Researcher: The target is a DUF1795 domain-containing protein from Polyangiaceae.
Target sequence: MMRLNLDGYSLDLPPDWSGLEDVTYSDPSTLPPVALAAEGGTGRLMVAEMLFDDDDDEQPGSEPAELEALARAWGKRRRLEPLELGTHKRPDGVVATATYLVRGCFVQVWFLSNGDRVVQASYVCPWDERDDEEADREAIVRSLRWS
Starting binder: LRTKKVTEEELEELVKEEKKILAEISKKIEKLEKKGKRSKEEEKELKRLQDEKDHREVMFEQQHGVKLYD
The complexes here are computed, and so are the rankings: better or worse describes how good a modelled interface looks, with no experiment behind it. The first edit is Thr3→Ser, in the binder's N-terminal loop. In the starting design, Thr3 rests against target Pro33. What does the swap do?

Modeller: The mutant ranks better than the starting design, so it becomes the reference. Ser3 touches target Val23, Tyr25 and Pro33, pairs backbone to backbone with Pro33, and adds a side-chain hydrogen bond to that proline's backbone. Serine keeps threonine's hydroxyl but is smaller, which may let the loop sit closer.

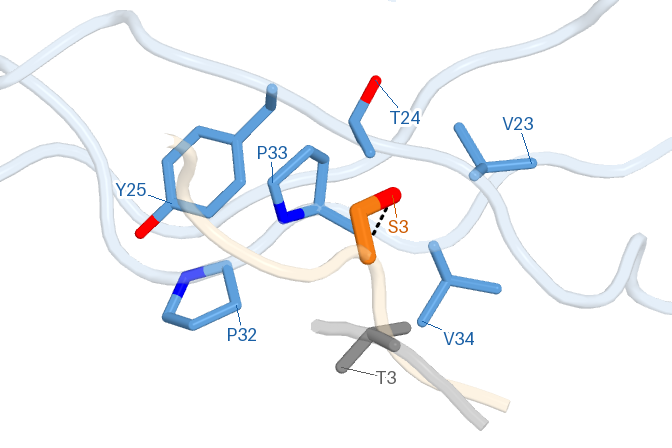
Thr3→Ser is shown with the old side chain in gray, the new one in orange, and target residues including Val23, Tyr25 and Pro33 in blue. Throughout, dashed lines are the polar contacts of just the one model drawn; some don't hold up in repeat predictions, and the text doesn't count them.

Researcher: Next door is Arg2→Leu. Arg2 makes only slight contact with target Asp7 and Pro33. Does a greasy side chain change anything?

Modeller: Predicted binding is unchanged, and the reference stays as it is. Leu2 lies against target Pro32, while binder Gln62 loses its contact with target Ser122. Leucine and proline are both nonpolar and suit each other, but one such contact is probably too little to matter.

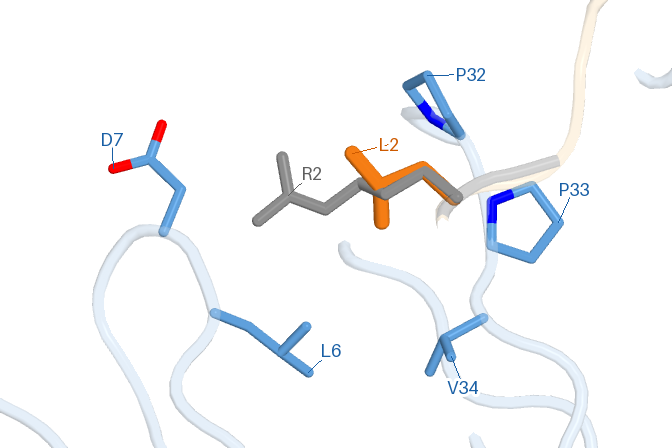
This close-up shows Arg2→Leu near target Leu6, Asp7, Pro32 and Pro33.

Researcher: Now Lys4→Leu, in the same loop. Lys4 pairs through its backbone with the backbones of target Val23 and Tyr25.

Modeller: This edit is predicted to be damaging, and it is dropped. Both backbone pairings disappear, and Leu4 only grazes Tyr25. Binder Leu1 also loses target Leu4 and Val34, and Ser3 loses Tyr25; a new hydrogen bond from the His55 side chain to the backbone of target Gly104 does not make up for this. Leucine probably finds too little nonpolar surface here to repay the lost pairing.

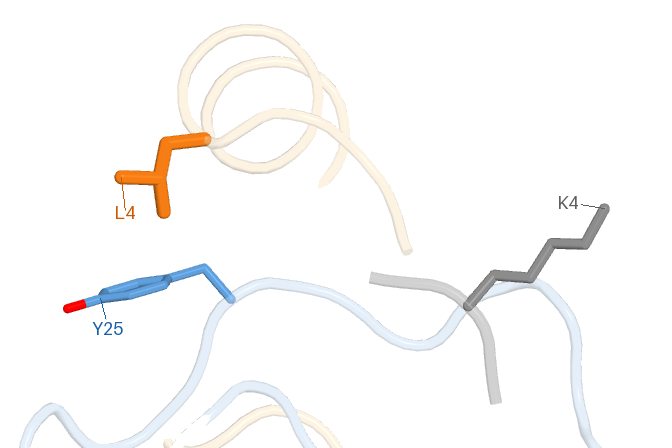
Lys4→Leu is shown beside target Tyr25, with the old binder laid onto the new pose.

Researcher: Moving to the binder's second helix, consider Gln63→Tyr. Gln63 touches target Val23, and its side chain hydrogen-bonds to Arg44 and to the backbone of Thr24.

Modeller: The edit is predicted to be tolerated, with no gain, so Gln63 stays. Tyr63 gives up those side-chain hydrogen bonds, covers target Val23, Ala35 and Met46, and pairs through its backbone with Ser26. The likely reading is an even trade of polar contacts for aromatic, largely nonpolar ones.

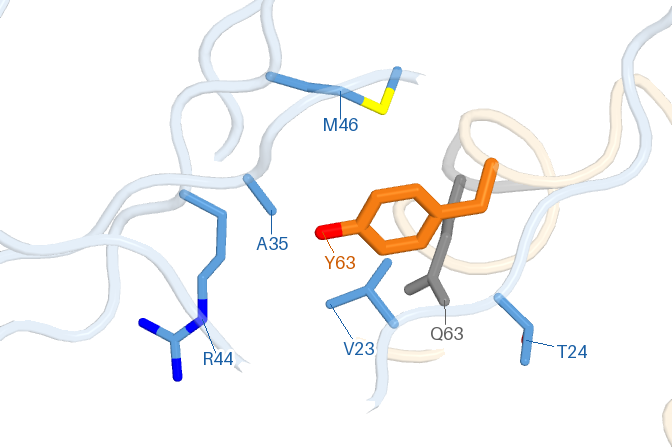
This view shows Gln63→Tyr with target Val23, Thr24, Ala35, Arg44 and Met46.

Researcher: What about Val58→Trp, also in helix 2? Val58 nestles among target Val102, Arg103, Cys105 and Val124.

Modeller: Predicted binding is greatly reduced. The model no longer settles on a trustworthy arrangement, so there are no new contacts to interpret. Tryptophan is far larger than valine, and the likely problem is that this spot has no room for it. The reference keeps Val58.

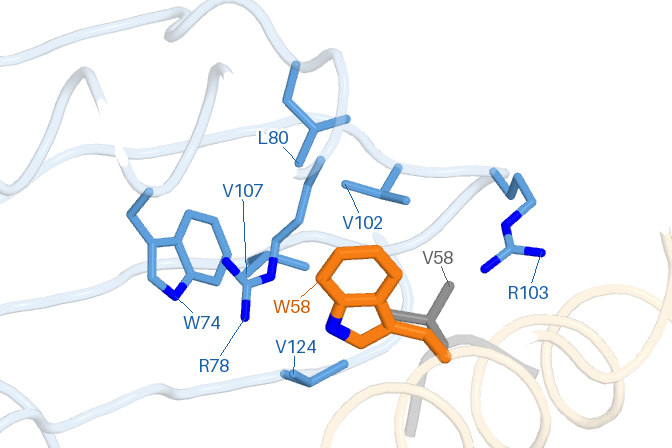
Val58→Trp is shown with surrounding target residues, among them Trp74, Val102, Arg103 and Val124.

Researcher: Near the end of that helix, His64→Ser. His64 lies against target Thr24 and Tyr25, and both its side chain and its backbone hydrogen-bond to Ser26.

Modeller: This mutant ranks far worse, again without a binding arrangement the model can commit to. Serine can still hydrogen-bond, but it lacks histidine's size and aromatic ring, so the lost packing is a plausible cause. His64 remains in the reference.

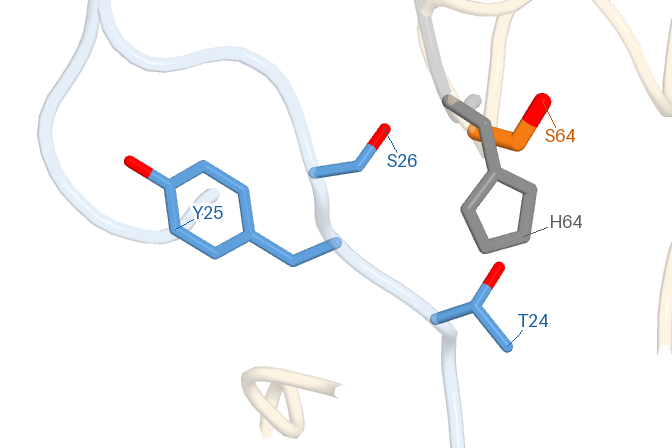
The close-up shows His64→Ser with target Thr24, Tyr25 and Ser26.

Researcher: Back to position 2, this time Arg2→Met. The arginine still has only its light contact with target Asp7 and Pro33.

Modeller: The edit is predicted to diminish binding, and Arg2 is retained. Met2 reaches target Leu6, but its neighbours rearrange: Ser3 loses Tyr25, Lys4 loses its backbone pairing with Val23, and Lys5 moves from Tyr25 to Pro32. His64 does gain a backbone pairing with Ser26. Since Leu2 was neutral, a nonpolar side chain is not the fault in itself; the disturbed loop is the likelier one.

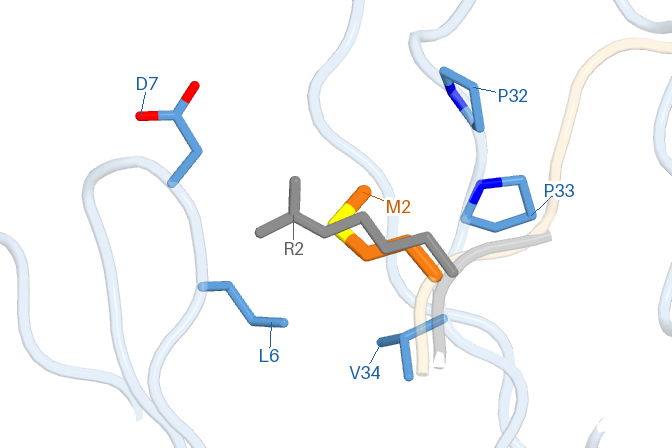
Arg2→Met is shown with target Leu6, Asp7, Pro32, Pro33 and Val34.

Researcher: Helix 1 has not come up yet. Take Leu14→Phe, where Leu14 only brushes target Thr24.

Modeller: The mutant ranks worse and is set aside. Phe14 makes fuller contact with Thr24, while Gln62, over on helix 2, loses Ser122. The contacts do not really explain the drop, beyond the fact that a large nonpolar ring gains little from a small polar threonine.

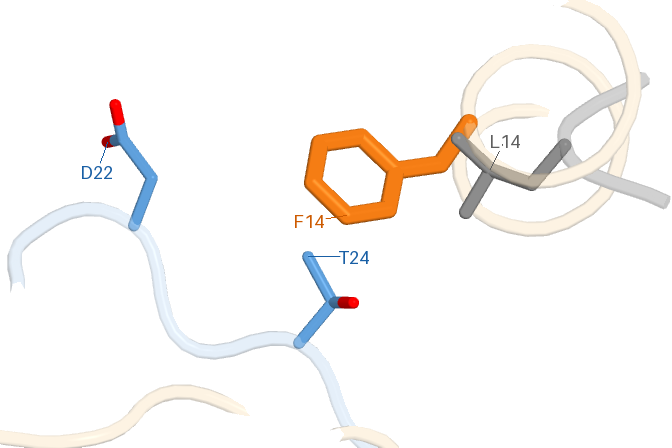
This close-up shows Leu14→Phe near target Asp22 and Thr24.

Researcher: And Asp54→Leu, in helix 2? Asp54 sits against target Arg103.

Modeller: Predicted binding is reduced, so the aspartate stays. Leu54 still touches Arg103, and His64 even gains a hydrogen bond to Thr24. What has gone is a negative charge beside a positive one, which probably accounts for the loss.

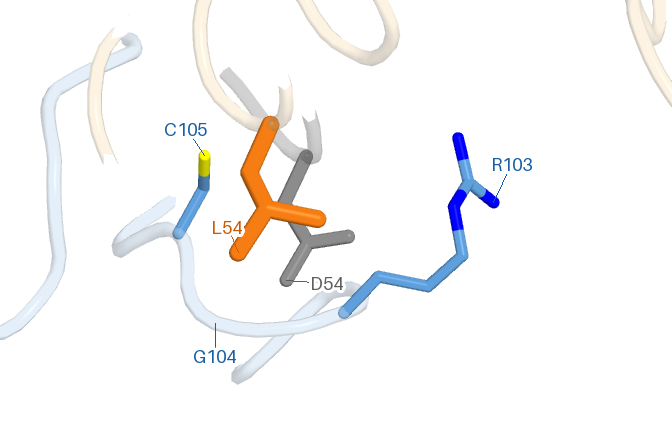
Asp54→Leu is shown with target Arg103, Gly104 and Cys105.

Researcher: Position 4 again, with an aromatic: Lys4→Phe. The reference lysine holds its backbone pairing with target Val23 and Tyr25.

Modeller: That is predicted to be damaging as well, and Lys4 stays. The binder shifts in the model, Phe4 has only faint contact with Val23 and Thr24, and the backbone pairing is lost. Ser3 loses Val23, Tyr25 and its own pairing with Pro33. As with leucine, a nonpolar side chain seems to find no good partner here.

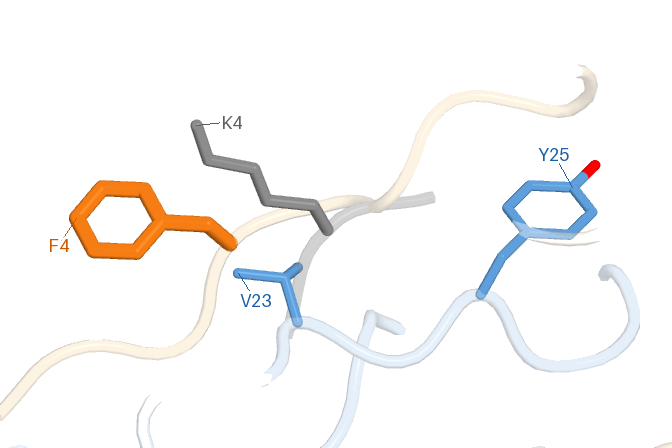
The view shows Lys4→Phe beside target Val23 and Tyr25.

Researcher: Now His55→Phe, on helix 2. His55 leans on target Pro126.

Modeller: This edit is predicted to be strongly advantageous. The Thr3→Ser/His55→Phe design becomes the reference. Phe55 lies over target Val124 and Cys125. Nearby, Met59 reaches Met46, Gln63 pairs through its backbone with Ser26, and His64 hydrogen-bonds to Thr24; Leu11 loses Ser26 and Gln62 loses its packing against Ser122. A nonpolar ring probably suits the valine and cysteine better than the more polar histidine did.

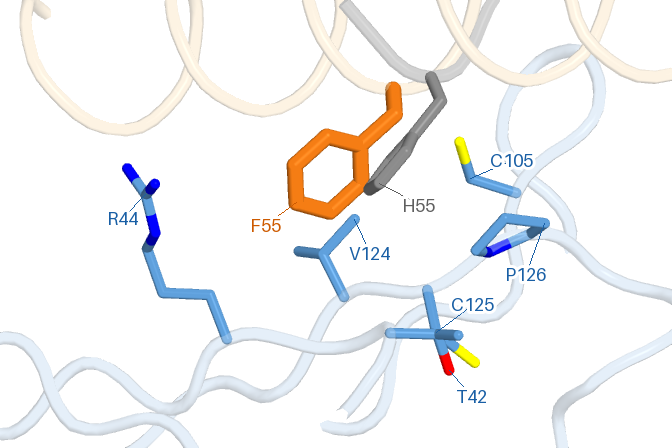
His55→Phe is shown with target Arg44, Cys105, Val124, Cys125 and Pro126.

Researcher: Just past helix 2 comes Gly65→Asp. Gly65 has no lasting contact with the target.

Modeller: The mutant ranks better, and the edit is carried forward, giving Thr3→Ser/His55→Phe/Gly65→Asp as the reference. The contacts do not explain why. Asp65 sits against target Asp27, and two negative charges that close would normally be expected to repel.

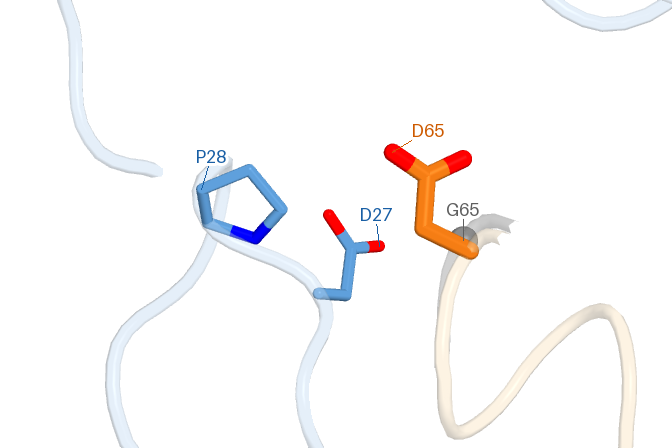
This close-up shows Gly65→Asp near target Asp27 and Pro28.

Researcher: At the very start of the chain, Leu1→Glu. Leu1 covers target Leu4 and Gly19.

Modeller: Binding is predicted to hold steady, neither better nor worse, and the reference keeps Leu1. Glu1 has just a slight contact with Val34. A charged side chain is a poor match for this nonpolar patch, so the leucine's contact was probably contributing little.

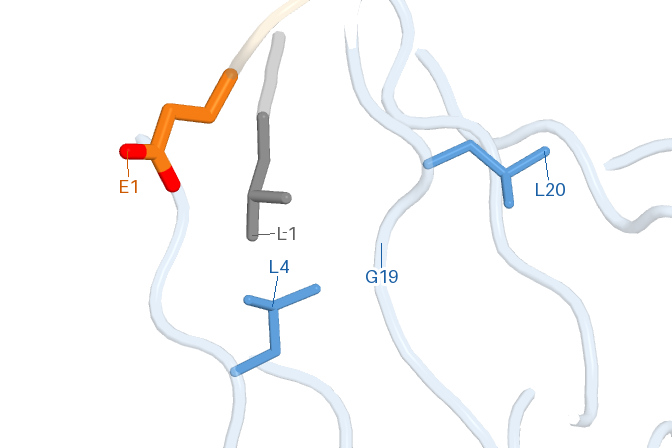
Leu1→Glu is shown with target Leu4, Gly19 and Leu20.

Researcher: Further along the loop, Val6→Ala. Val6 sits on target Thr24 and pairs backbone to backbone with Tyr25.

Modeller: The alanine ranks worse, and Val6 is kept. The pairing with Tyr25 survives, but the contact with Thr24 does not. Ser3 also loses its pairing with Pro33, Gln63 its bond to Arg44, and His64 its bond to Thr24, while Leu11 regains Ser26. Alanine's smaller side chain probably leaves this stretch less well anchored.

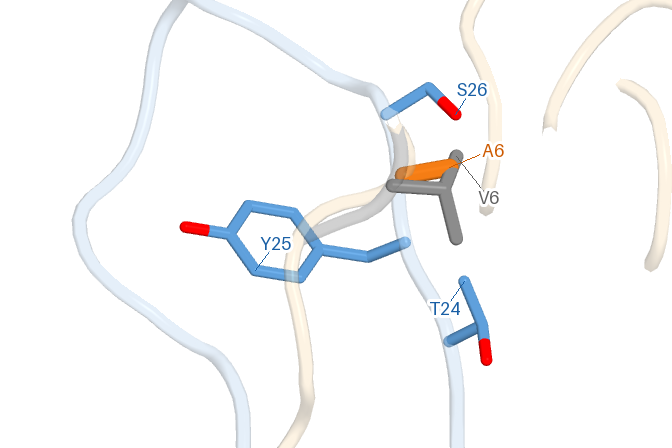
The close-up shows Val6→Ala with target Thr24, Tyr25 and Ser26.

Researcher: Position 2 once more, with Arg2→Lys. In the current reference, Arg2 rests on target Val34.

Modeller: Predicted binding is unchanged, so Arg2 stays. Lys2 moves its contact to Pro32. The positive charge is preserved, and the small change in contact seems to carry little weight.

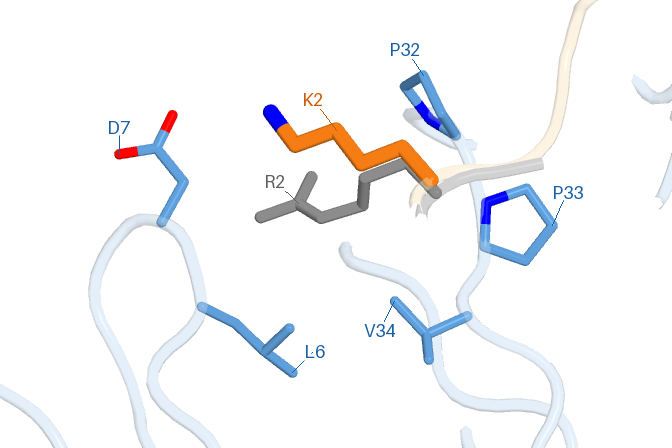
Arg2→Lys is shown with target Leu6, Asp7, Pro32, Pro33 and Val34.

Researcher: And Met59→Val, in helix 2? Met59 touches target Arg44, Met46 and Val124.

Modeller: It is predicted to be tolerated, ranking level with the reference, which is left alone. Val59 keeps Arg44 and Val124 but no longer reaches Met46. It is smaller yet still nonpolar, which is probably enough here.

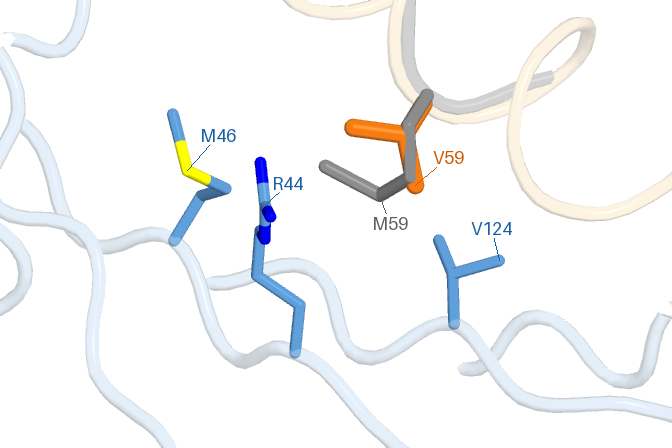
This view shows Met59→Val with target Arg44, Met46 and Val124.

Researcher: Which design stands at the end, then?

Modeller: The best is the Thr3→Ser/His55→Phe/Gly65→Asp design, predicted to be far better than the starting binder.
Best design: LRSKKVTEEELEELVKEEKKILAEISKKIEKLEKKGKRSKEEEKELKRLQDEKDFREVMFEQQHDVKLYD

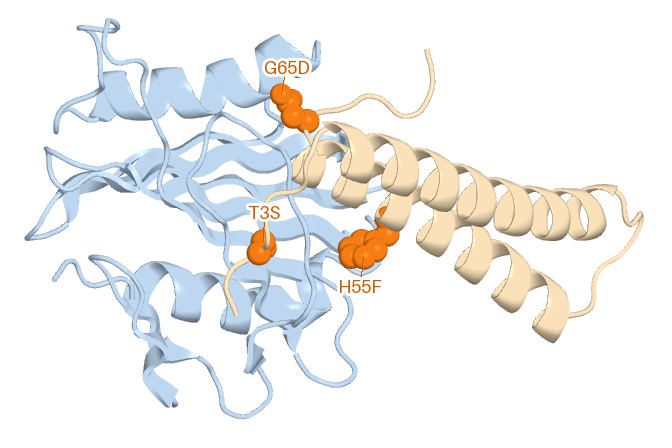
The whole complex is shown with the target in pale blue, the binder in pale orange, and the side chains that differ from the start as orange spheres.

Researcher: So what does this target want from a binder?

Modeller: The predictions favor a nonpolar core on helix 2. Position 55 wants a nonpolar aromatic against target Val124 and Cys125; phenylalanine there brought the largest gain. Position 58 wants something compact like valine, and tryptophan should be avoided. Position 59 accepts methionine or valine.

Around that core, charge and polarity matter. Asp54 is favored over leucine beside target Arg103, and Glu57 and Glu61 form salt bridges with the same arginine, though neither was varied. His64 looks essential in the model, at least compared with serine, while position 63 accepts glutamine or tyrosine.

The N-terminal loop works largely through backbone pairing with target Val23, Tyr25 and Pro33. Serine is favored over threonine at position 3, lysine over leucine or phenylalanine at 4, and valine over alanine at 6. Position 1 is forgiving, and position 2 takes arginine, lysine or leucine but not methionine.

Two preferences lack a clear explanation: leucine over phenylalanine at position 14, and aspartate over glycine at 65. Treat the second with care, since it places like charges together. Most of these swaps were also judged before Phe55 was in place, so their effects could differ in the best design.